# Working through a minibinder interface

The target is the terminase small subunit of Lactococcus phage p2.

Target sequence: MQTQKGGRPTILPKMYEEPLFSQIIDKIESGCNDREIYTSLHCSAKTFRKWRDDNIKAYDEAKSIARGNLLELAESALASKLTVRTLKETETIYDADGNVEKVKVKEKELDKDSLVAMMVAKAGNPELYNPTEWRRLQQEESSAHDLKAKIEELDDYKLSKYKTPEIEVPEGFE

Starting binder: SEDEELREITNEALNVIASYLELRGELAEFYEFEEQLEGLSAEERFDRTYDFAVSILEEYENR

Backbone model:
């Protein structure tokens, strides 16, 4: 532990120099958020934002790398789970003689981890992972926007036909 | 006339609804709804069309 006389040292100048500069970049690339970084540096958020702003190109590149790593993990998890796409539950019911009386097959949706990975992959690369469905969903979304806009037009028409006479309220009366 | 105006805006809404349902493969639902409008007044056609549009938009938003 160092004790210094005359003033409090700031870490900011060292953040521009090696090895600390690269260490900060490595943490950003690994997925650490800003708060995790500046609390570990024992500096204020304001100090860290100045460093970020001064090094915005490197900061943004590191964030892009972190985002790409998350997408790659989601793609790998999805690929690993695609070979077991549904969980099938089979219930076989036997009669008193031991013969098969009834067979029930129920398919289950992907678990939550698969759904999260699929959502990330579709959000990042919709044209690659489901191009036909993605185009269909875009058309549906556009049509739903048109429907919503039409409802708003009908709302406006309704109000114009059923408006009560406007009563002016003096300023400050409310 | 006011009835003519109301029928016109309702018909425009019906066209939008039909286009939406067609994209979803649900045109049979639209035709069933449109049959329910036969013989109704301009106001009744408007009110029902409005309610139907809101209902199918809510289904989309809750999908």
């Amino acid at each position: 532990m160092q004790t210094q006389k005359g003033g409090r040292p700031t870490i900011l100048p060292k953040m521009y120099e090696e090895p600390l500069f690269s260490q900060i970049i490595d943490k950003i690339e690994s997925g650490c958020n800003d708060r995790e970084i500046y609390t570990s540096l024992h500096c204020s958020a304001k100090t860290f934002r100045k460093w970020r702003d001064d090094n915005i190109k490197a900061y943004d590149e590191a964030k892009s790398i972190a985002r790409g790593n998350l997408l790659e993990l989601a793609e790998s998890a999805l690929a690993s789970k695609l070979t077991v796409r549904t969980l099938k539950e089979t219930e076989t019911i036997y009669d008193a003689d031991g013969n098969v009386e009834k067979v029930k097959v129920k398919e289950k949706e992907l678990d939550k981890d698969s759904l999260v990975a699929m959502m990330v992959a579709k959000a990042g690369n919709p044209e690659l992972y489901n191009p036909t469905e993605w185009r269909r969903l875009q058309q549906e979304e556009s049509s739903a926007h048109d429907l919503k806009a039409k409802i708003e037009e009908l709302d406006d028409y309704k109000l114009s036909k059923y408006k009560t006479p406007e009563i002016e309220v003096p300023e400050g009366f409310e | 006339s006011e009835d003519e105006e109301l029928r016109e805006i309702t018909n425009e809404a019906l066209n939008v609804i039909a286009s939406y349902l067609e994209l979803r493969g649900e045109l049979a639902e639209f035709y069933e709804f449109e049959e329910q409008l036969e013989g109704l007044s301009a106001e009744e056609r408007f009110d029902r069309t409005y309610d139907f549009a809101v209902s199918i938009l809510e289904e989309y938003e809750n999908r």

All structures and binding outcomes here are computed, not measured.

## Binder helices 1 and 3

Problem: What does Y20E/Y60I do to the starting binder?

Solution: Predicted affinity decreases, so the start remains the running best. Binder Y20 lay against target S143, A144 and L147, and Y60 against target A144. The mutant cannot be placed reliably, perhaps because a charged glutamate covers this largely nonpolar patch poorly.

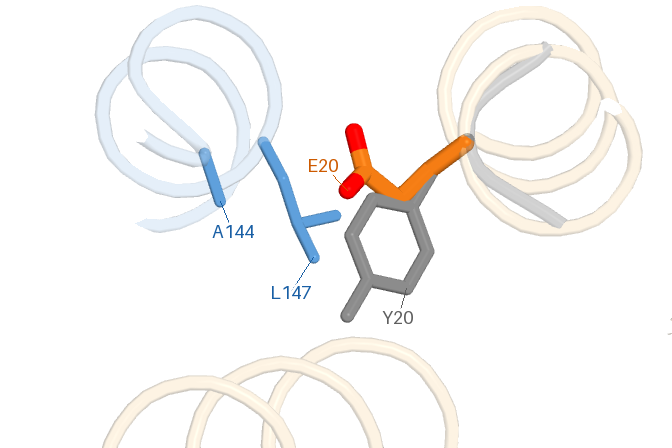
Y20E near target A144 and L147, with the old side chain gray, the new one orange and target residues blue. Dashes in these pictures mark polar contacts in a single prediction; some don't hold up in repeat predictions, and the text doesn't count them.

Problem: How does I17L/A18F/L23M compare with the start?

Solution: Predicted affinity is much higher, and this becomes the running best. Binder A18 had no stable contact, whereas F18 reaches target N33, D34 and R35. Binder L17 and M23 turn glancing contacts into packing on target L147 and E140, respectively. The ring plausibly anchors a second patch, though the substitutions share the credit.

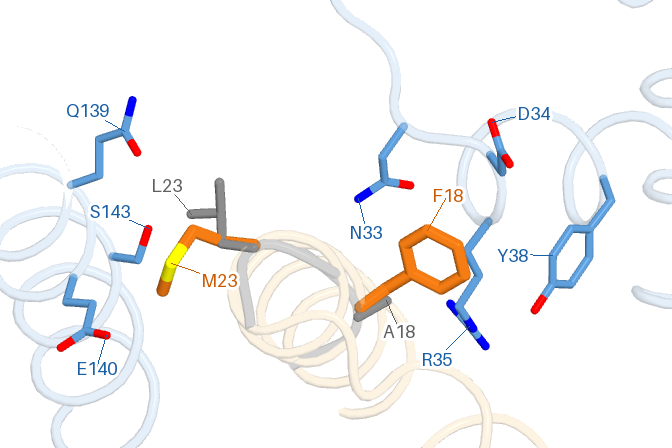
A18F and L23M with target N33, D34, R35 and E140.

Problem: What follows from adding R45A/L57M?

Solution: Predicted affinity is about unchanged, and neither substitution is kept. A45 removes a positive charge near target R35, while M57 adds target A144 and L147 to leucine's contacts with K148 and I151. Losses elsewhere, including binder V54 against target I151, may offset this.

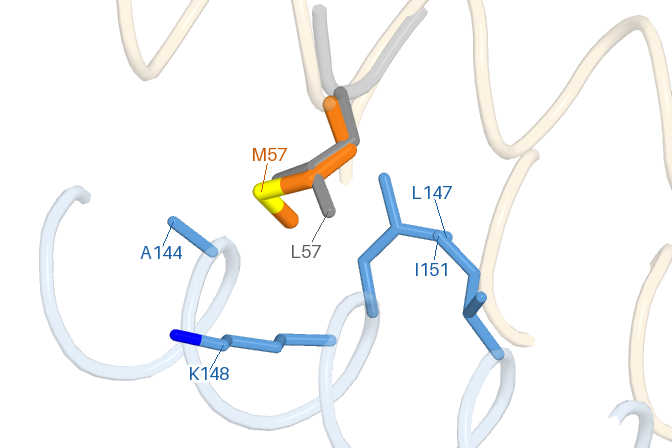
L57M with target A144, L147, K148 and I151.

Problem: Which way does N15D/L57I/Y60F move the prediction?

Solution: Predicted affinity decreases sharply, with no dependable binding arrangement. Binder N15 hydrogen-bonded to target N33 and R35 and touched E36, which an aspartate might repel. The substitutions at binder 57 and 60, facing the target's E140 to I151 stretch, could also contribute.

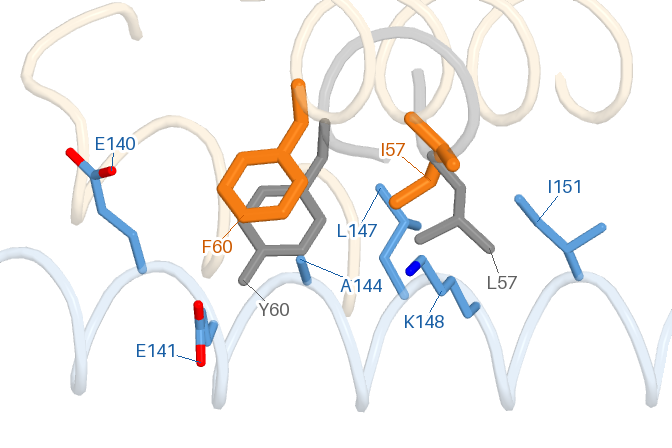
L57I/Y60F with target E140, A144, K148 and I151.

Problem: What happens with two tyrosines, L14Y/M23Y?

Solution: Predicted affinity is much lower. Binder Y23 gains hydrogen bonds to target Q139 and the R136 backbone, but Y14 loses leucine's packing on target R35, and binder N11 loses its hydrogen bonds there too. The contacts around R35 seem to matter more than the new ones.

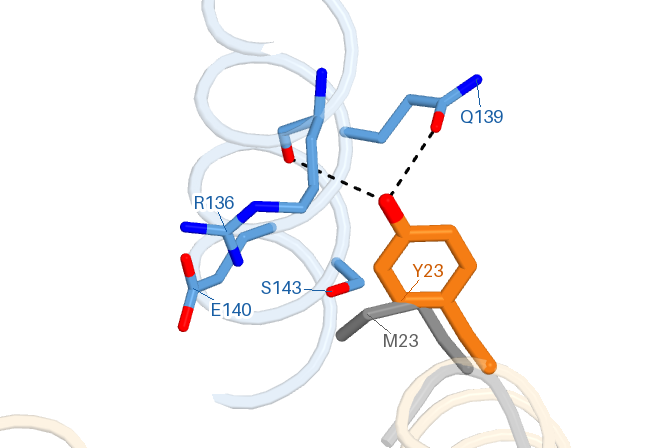
M23Y with target R136, Q139 and E140.

Problem: How does the conservative pair E2D/Y60F fare?

Solution: Predicted affinity stays about level, and the running best stands. Binder D2 preserves the salt bridge to target K161, while F60 keeps target E140 and A144 and adds E141. Retaining the charge and the ring appears sufficient.

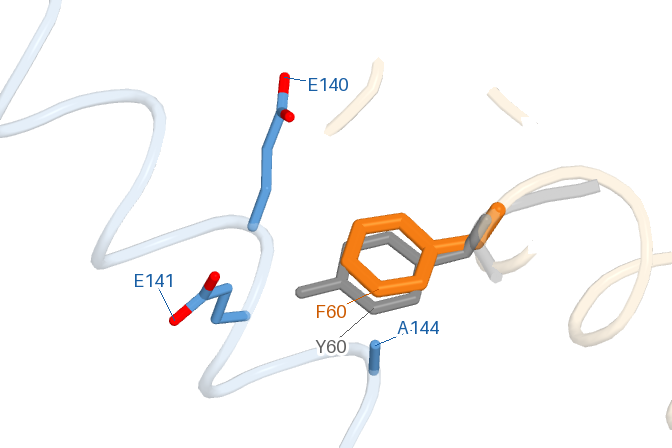
Y60F with target E140, E141 and A144.

## The target surfaces around R35 and L154

Problem: What is the effect of E2W/A13K/F18H?

Solution: Predicted affinity decreases greatly, and the binder's placement becomes uncertain. W2 cannot form the salt bridge to target K161, K13 puts a long cation where alanine fitted against target K150 and L154, and H18 offers the target's R35 patch a smaller, more polar ring. Any could be responsible.

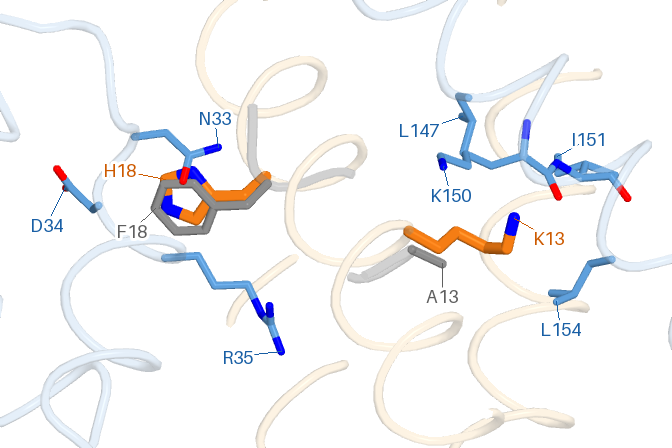
F18H and A13K with target N33, R35, K150 and L154.

Problem: And two glutamines, A13Q/Y31Q?

Solution: Predicted affinity is far lower, and no reliable complex emerges. Binder Y31, on helix 2, rested against target A45 and R49. Glutamine lacks that flat aromatic face, and at binder position 13 it may crowd target K150 and L154.

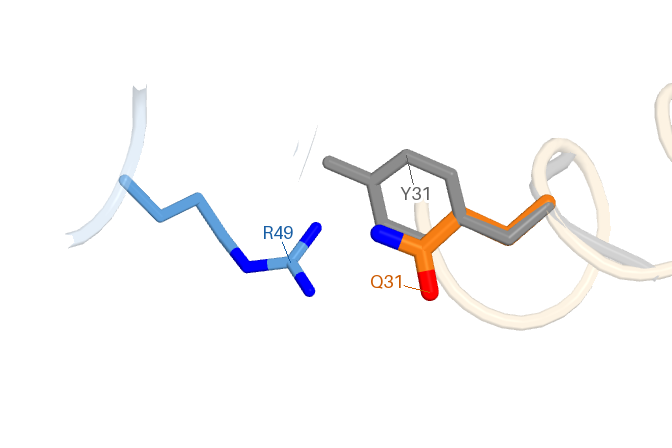
Y31Q with target R49.

Problem: What comes of E34W/L57Y?

Solution: Predicted affinity decreases. Binder E34 made a salt bridge to target R35 and a hydrogen bond to Y38, while W34 finds no lasting partner. Binder Y57 adds packing on target A144 and L147, apparently too little to replace those polar contacts.

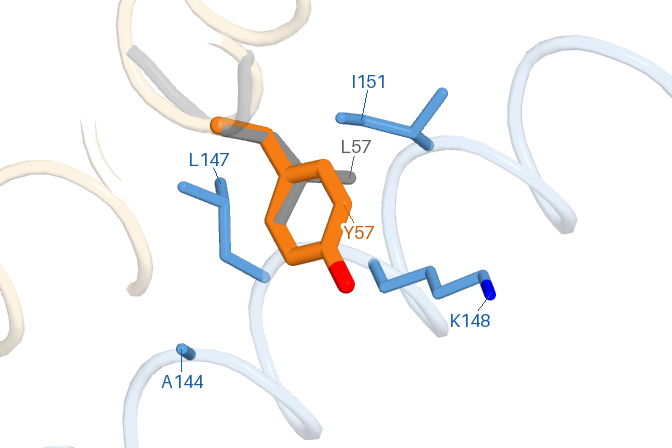
L57Y with target A144, L147, K148 and I151.

Problem: How does the interface respond to V16F/F18E?

Solution: There is a large decrease in predicted affinity. Binder F16 touches target D146, L147 and K150, just as valine did, but E18 lets go of target N33, D34 and R35. Losing the ring and bringing negative charge near D34 is a likely explanation.

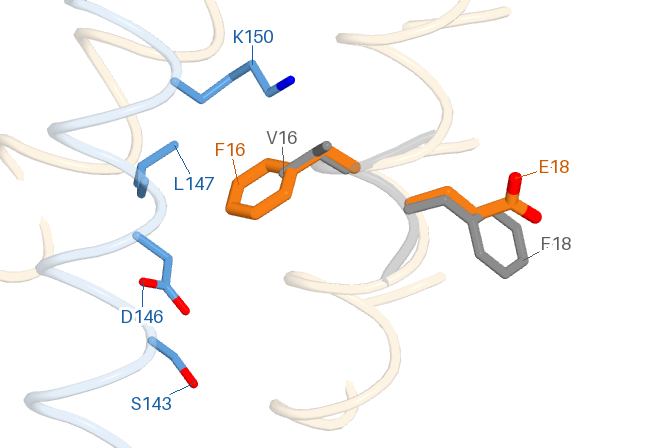
V16F/F18E with target D146, L147 and K150.

Problem: What does E22Y/F46H bring?

Solution: Predicted affinity is much lower, with no trustworthy placement. Y22 removes a negative charge near target D34, but H46 replaces a phenylalanine lying against target L154, Y157 and K158. Histidine may be too polar for that surface.

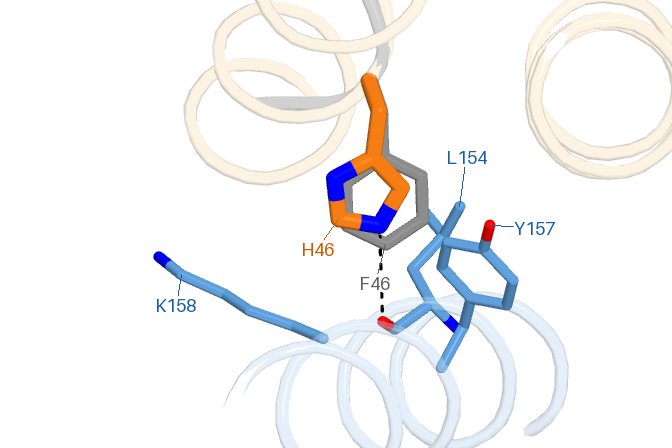
F46H with target L154, Y157 and K158.

Problem: Where does L21A/L57M leave the design?

Solution: Predicted affinity increases slightly, giving a new running best. Binder position 21 has no persistent target contact before or after, while flexible M57 again spans target A144, L147, K148 and I151. Since R45A/L57M was neutral, that wider reach alone does not explain the gain.

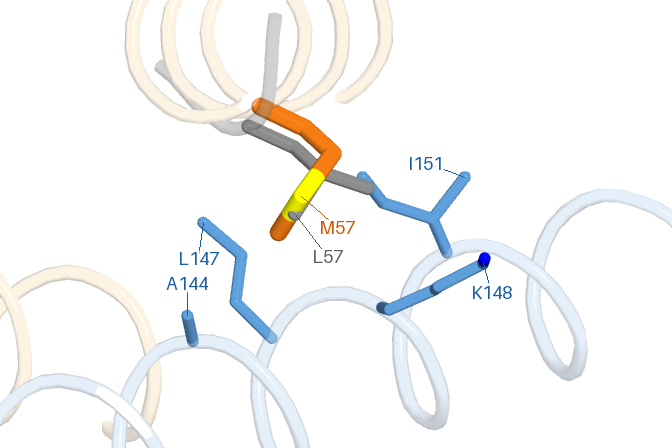
L57M with target A144, L147, K148 and I151.

Problem: What does E5L/F18Q do in this background?

Solution: Predicted affinity decreases steeply. Binder position 5, which only grazed target Y157, now meets I167. However, Q18 leaves the target's N33 to R35 patch, and binder N11 loses its hydrogen bonds to R35, suggesting that the ring supports neighbouring contacts.

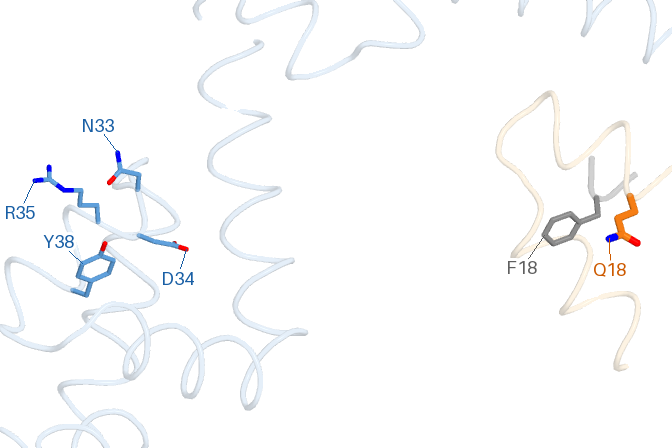
F18Q with target N33, D34, R35 and Y38.

## The target helix around L147 and the N33 patch

Problem: How does M23T/Y50I turn out?

Solution: Predicted affinity is lower. Binder T23 still touches target Q139 and E140. I50 keeps target L154 and K158 but loses tyrosine's packing and hydrogen bond with D155, a probable cost of having no ring or hydroxyl.

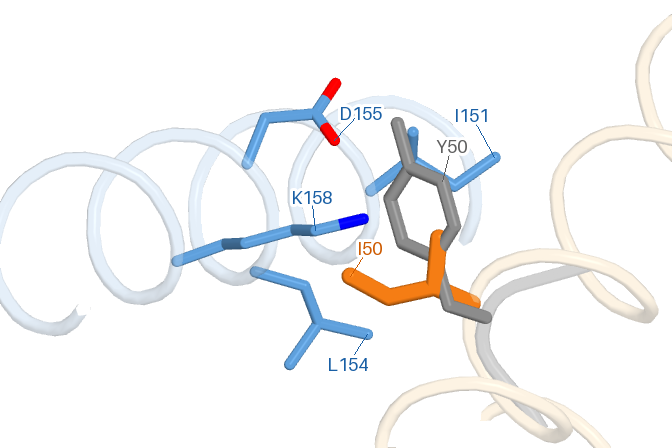
Y50I with target L154, D155 and K158.

Problem: What results from enlarging two side chains with V16W/A53M?

Solution: Predicted affinity is slightly higher, and both substitutions join the running best. Binder W16 keeps valine's partners, target D146, L147 and K150. Where A53 touched only target I151, M53 also reaches L147, K150 and L154, plausibly covering this hydrophobic stripe more fully.

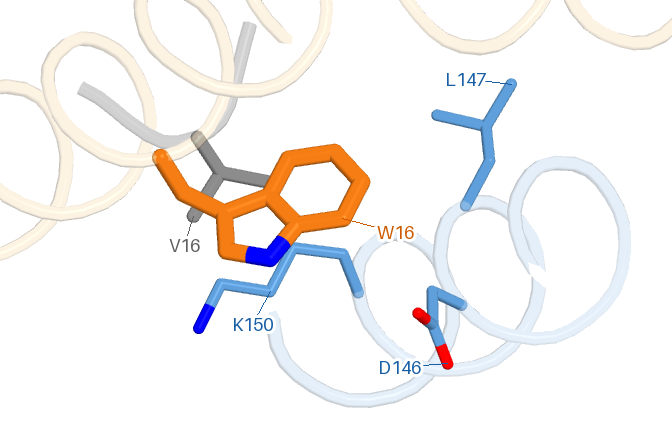
V16W with target D146, L147 and K150.

Problem: What about F18Y/R24L/M53D?

Solution: Predicted affinity decreases greatly, leaving the binding geometry uncertain. Binder D53 would bury a charge against target L147, I151 and L154, making it a likely cause. The added hydroxyl at binder 18 could also matter, whereas R24 only brushed target Q139 and S143.

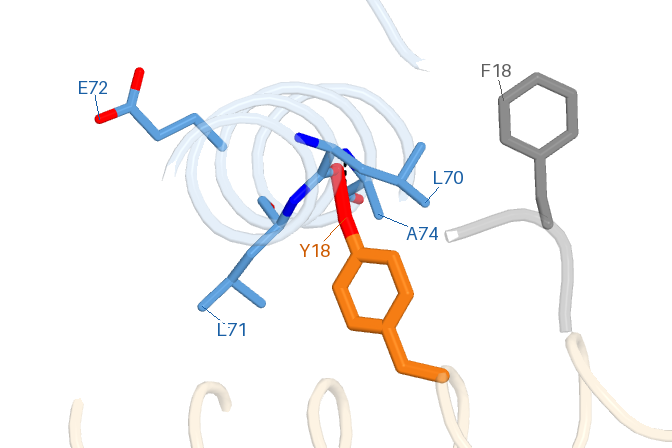
F18Y with target L70, L71, E72 and A74.

Problem: How does E5R/W16F compare with the running best?

Solution: The mutant has lower predicted affinity. Binder R5 still meets target Y157, and F16 still meets target D146, L147 and K150, so these contacts do not explain it. Elsewhere, binder F18 trades target N33 and D34 for Y38.

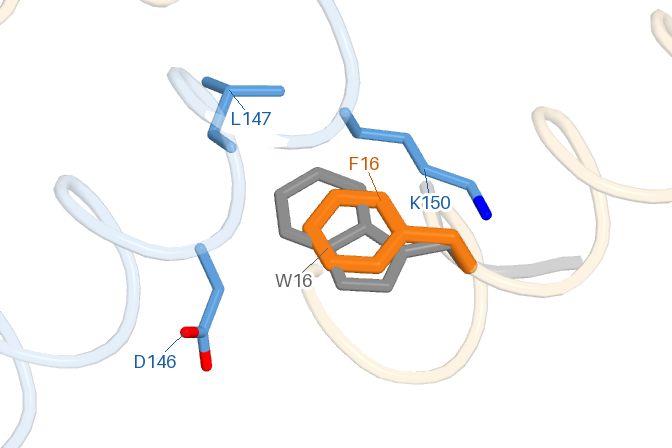
W16F with target D146, L147 and K150.

Problem: What happens with W16E/F18Q?

Solution: Predicted affinity decreases, and the binder shifts position. E16 retains tryptophan's partners but brings like charge close to target D146, while Q18 again loses the target's N33 to R35 patch. Both may contribute.

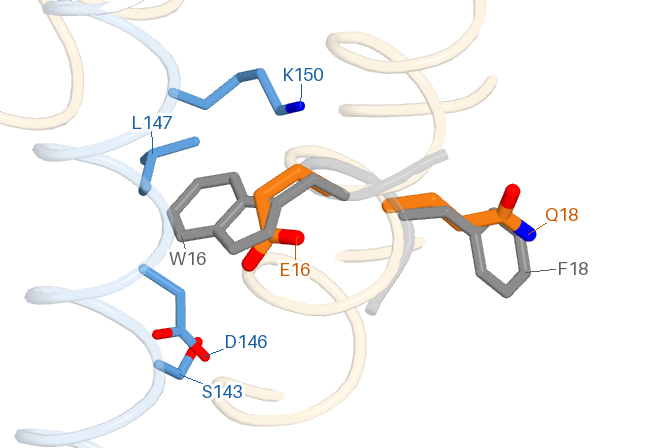
W16E/F18Q with target D146, L147 and K150.

Problem: What do two tryptophans, N15W/F30W, do?

Solution: Predicted affinity is far lower. Binder N15 hydrogen-bonded to target N33 and R35, and binder F30 lay against R35. Neither tryptophan holds a contact, suggesting that bulk cannot replace this particular fit.

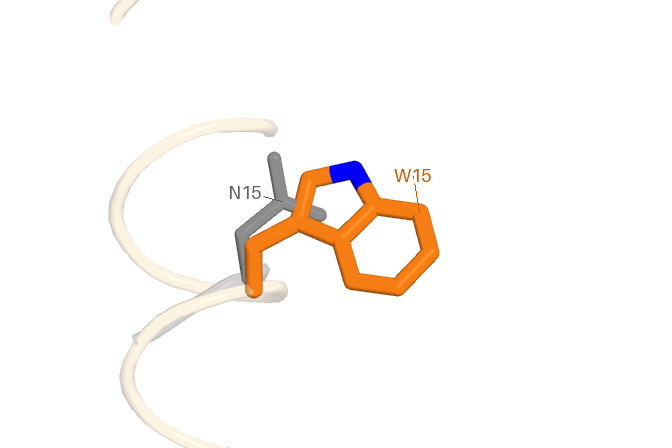
N15W, with the old binder overlaid on the new pose.

## The whole interface

The best design carries V16W/I17L/A18F/L21A/L23M/A53M/L57M. Its predicted affinity is much higher than the start's, and its modelled interface is moderately confident.

Final binder: SEDEELREITNEALNWLFSYAEMRGELAEFYEFEEQLEGLSAEERFDRTYDFMVSIMEEYENR

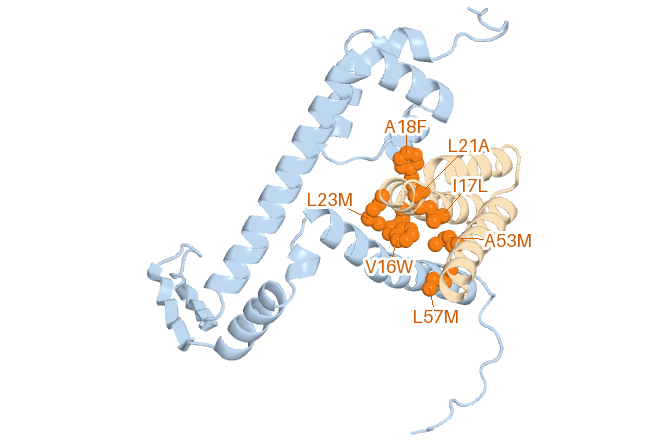
The final complex, with the target pale blue, the binder pale orange and substituted side chains as orange spheres.

The predictions favor a binder that covers two target surfaces, although every mutant combines substitutions, so individual preferences are inferred. Around target N33 to Y38, they favor phenylalanine at binder 18, hydrogen bonds from N11 and N15, a salt bridge from E34, and nonpolar packing from L14 and F30. Binder Y31 extends this surface to target A45 and R49.

Along the target helix bearing L147, I151 and L154, they favor aromatic binder residues W16, Y20 and F46, flexible methionines at 53 and perhaps 57, a small residue at 13, and Y50 to hydrogen-bond with target D155. Binder position 60 accepts tyrosine or phenylalanine.

They disfavor replacing binder F18, putting charge at 13, 16, 20 or 53, and introducing larger rings at 14, 15, 30 or 34, around target R35.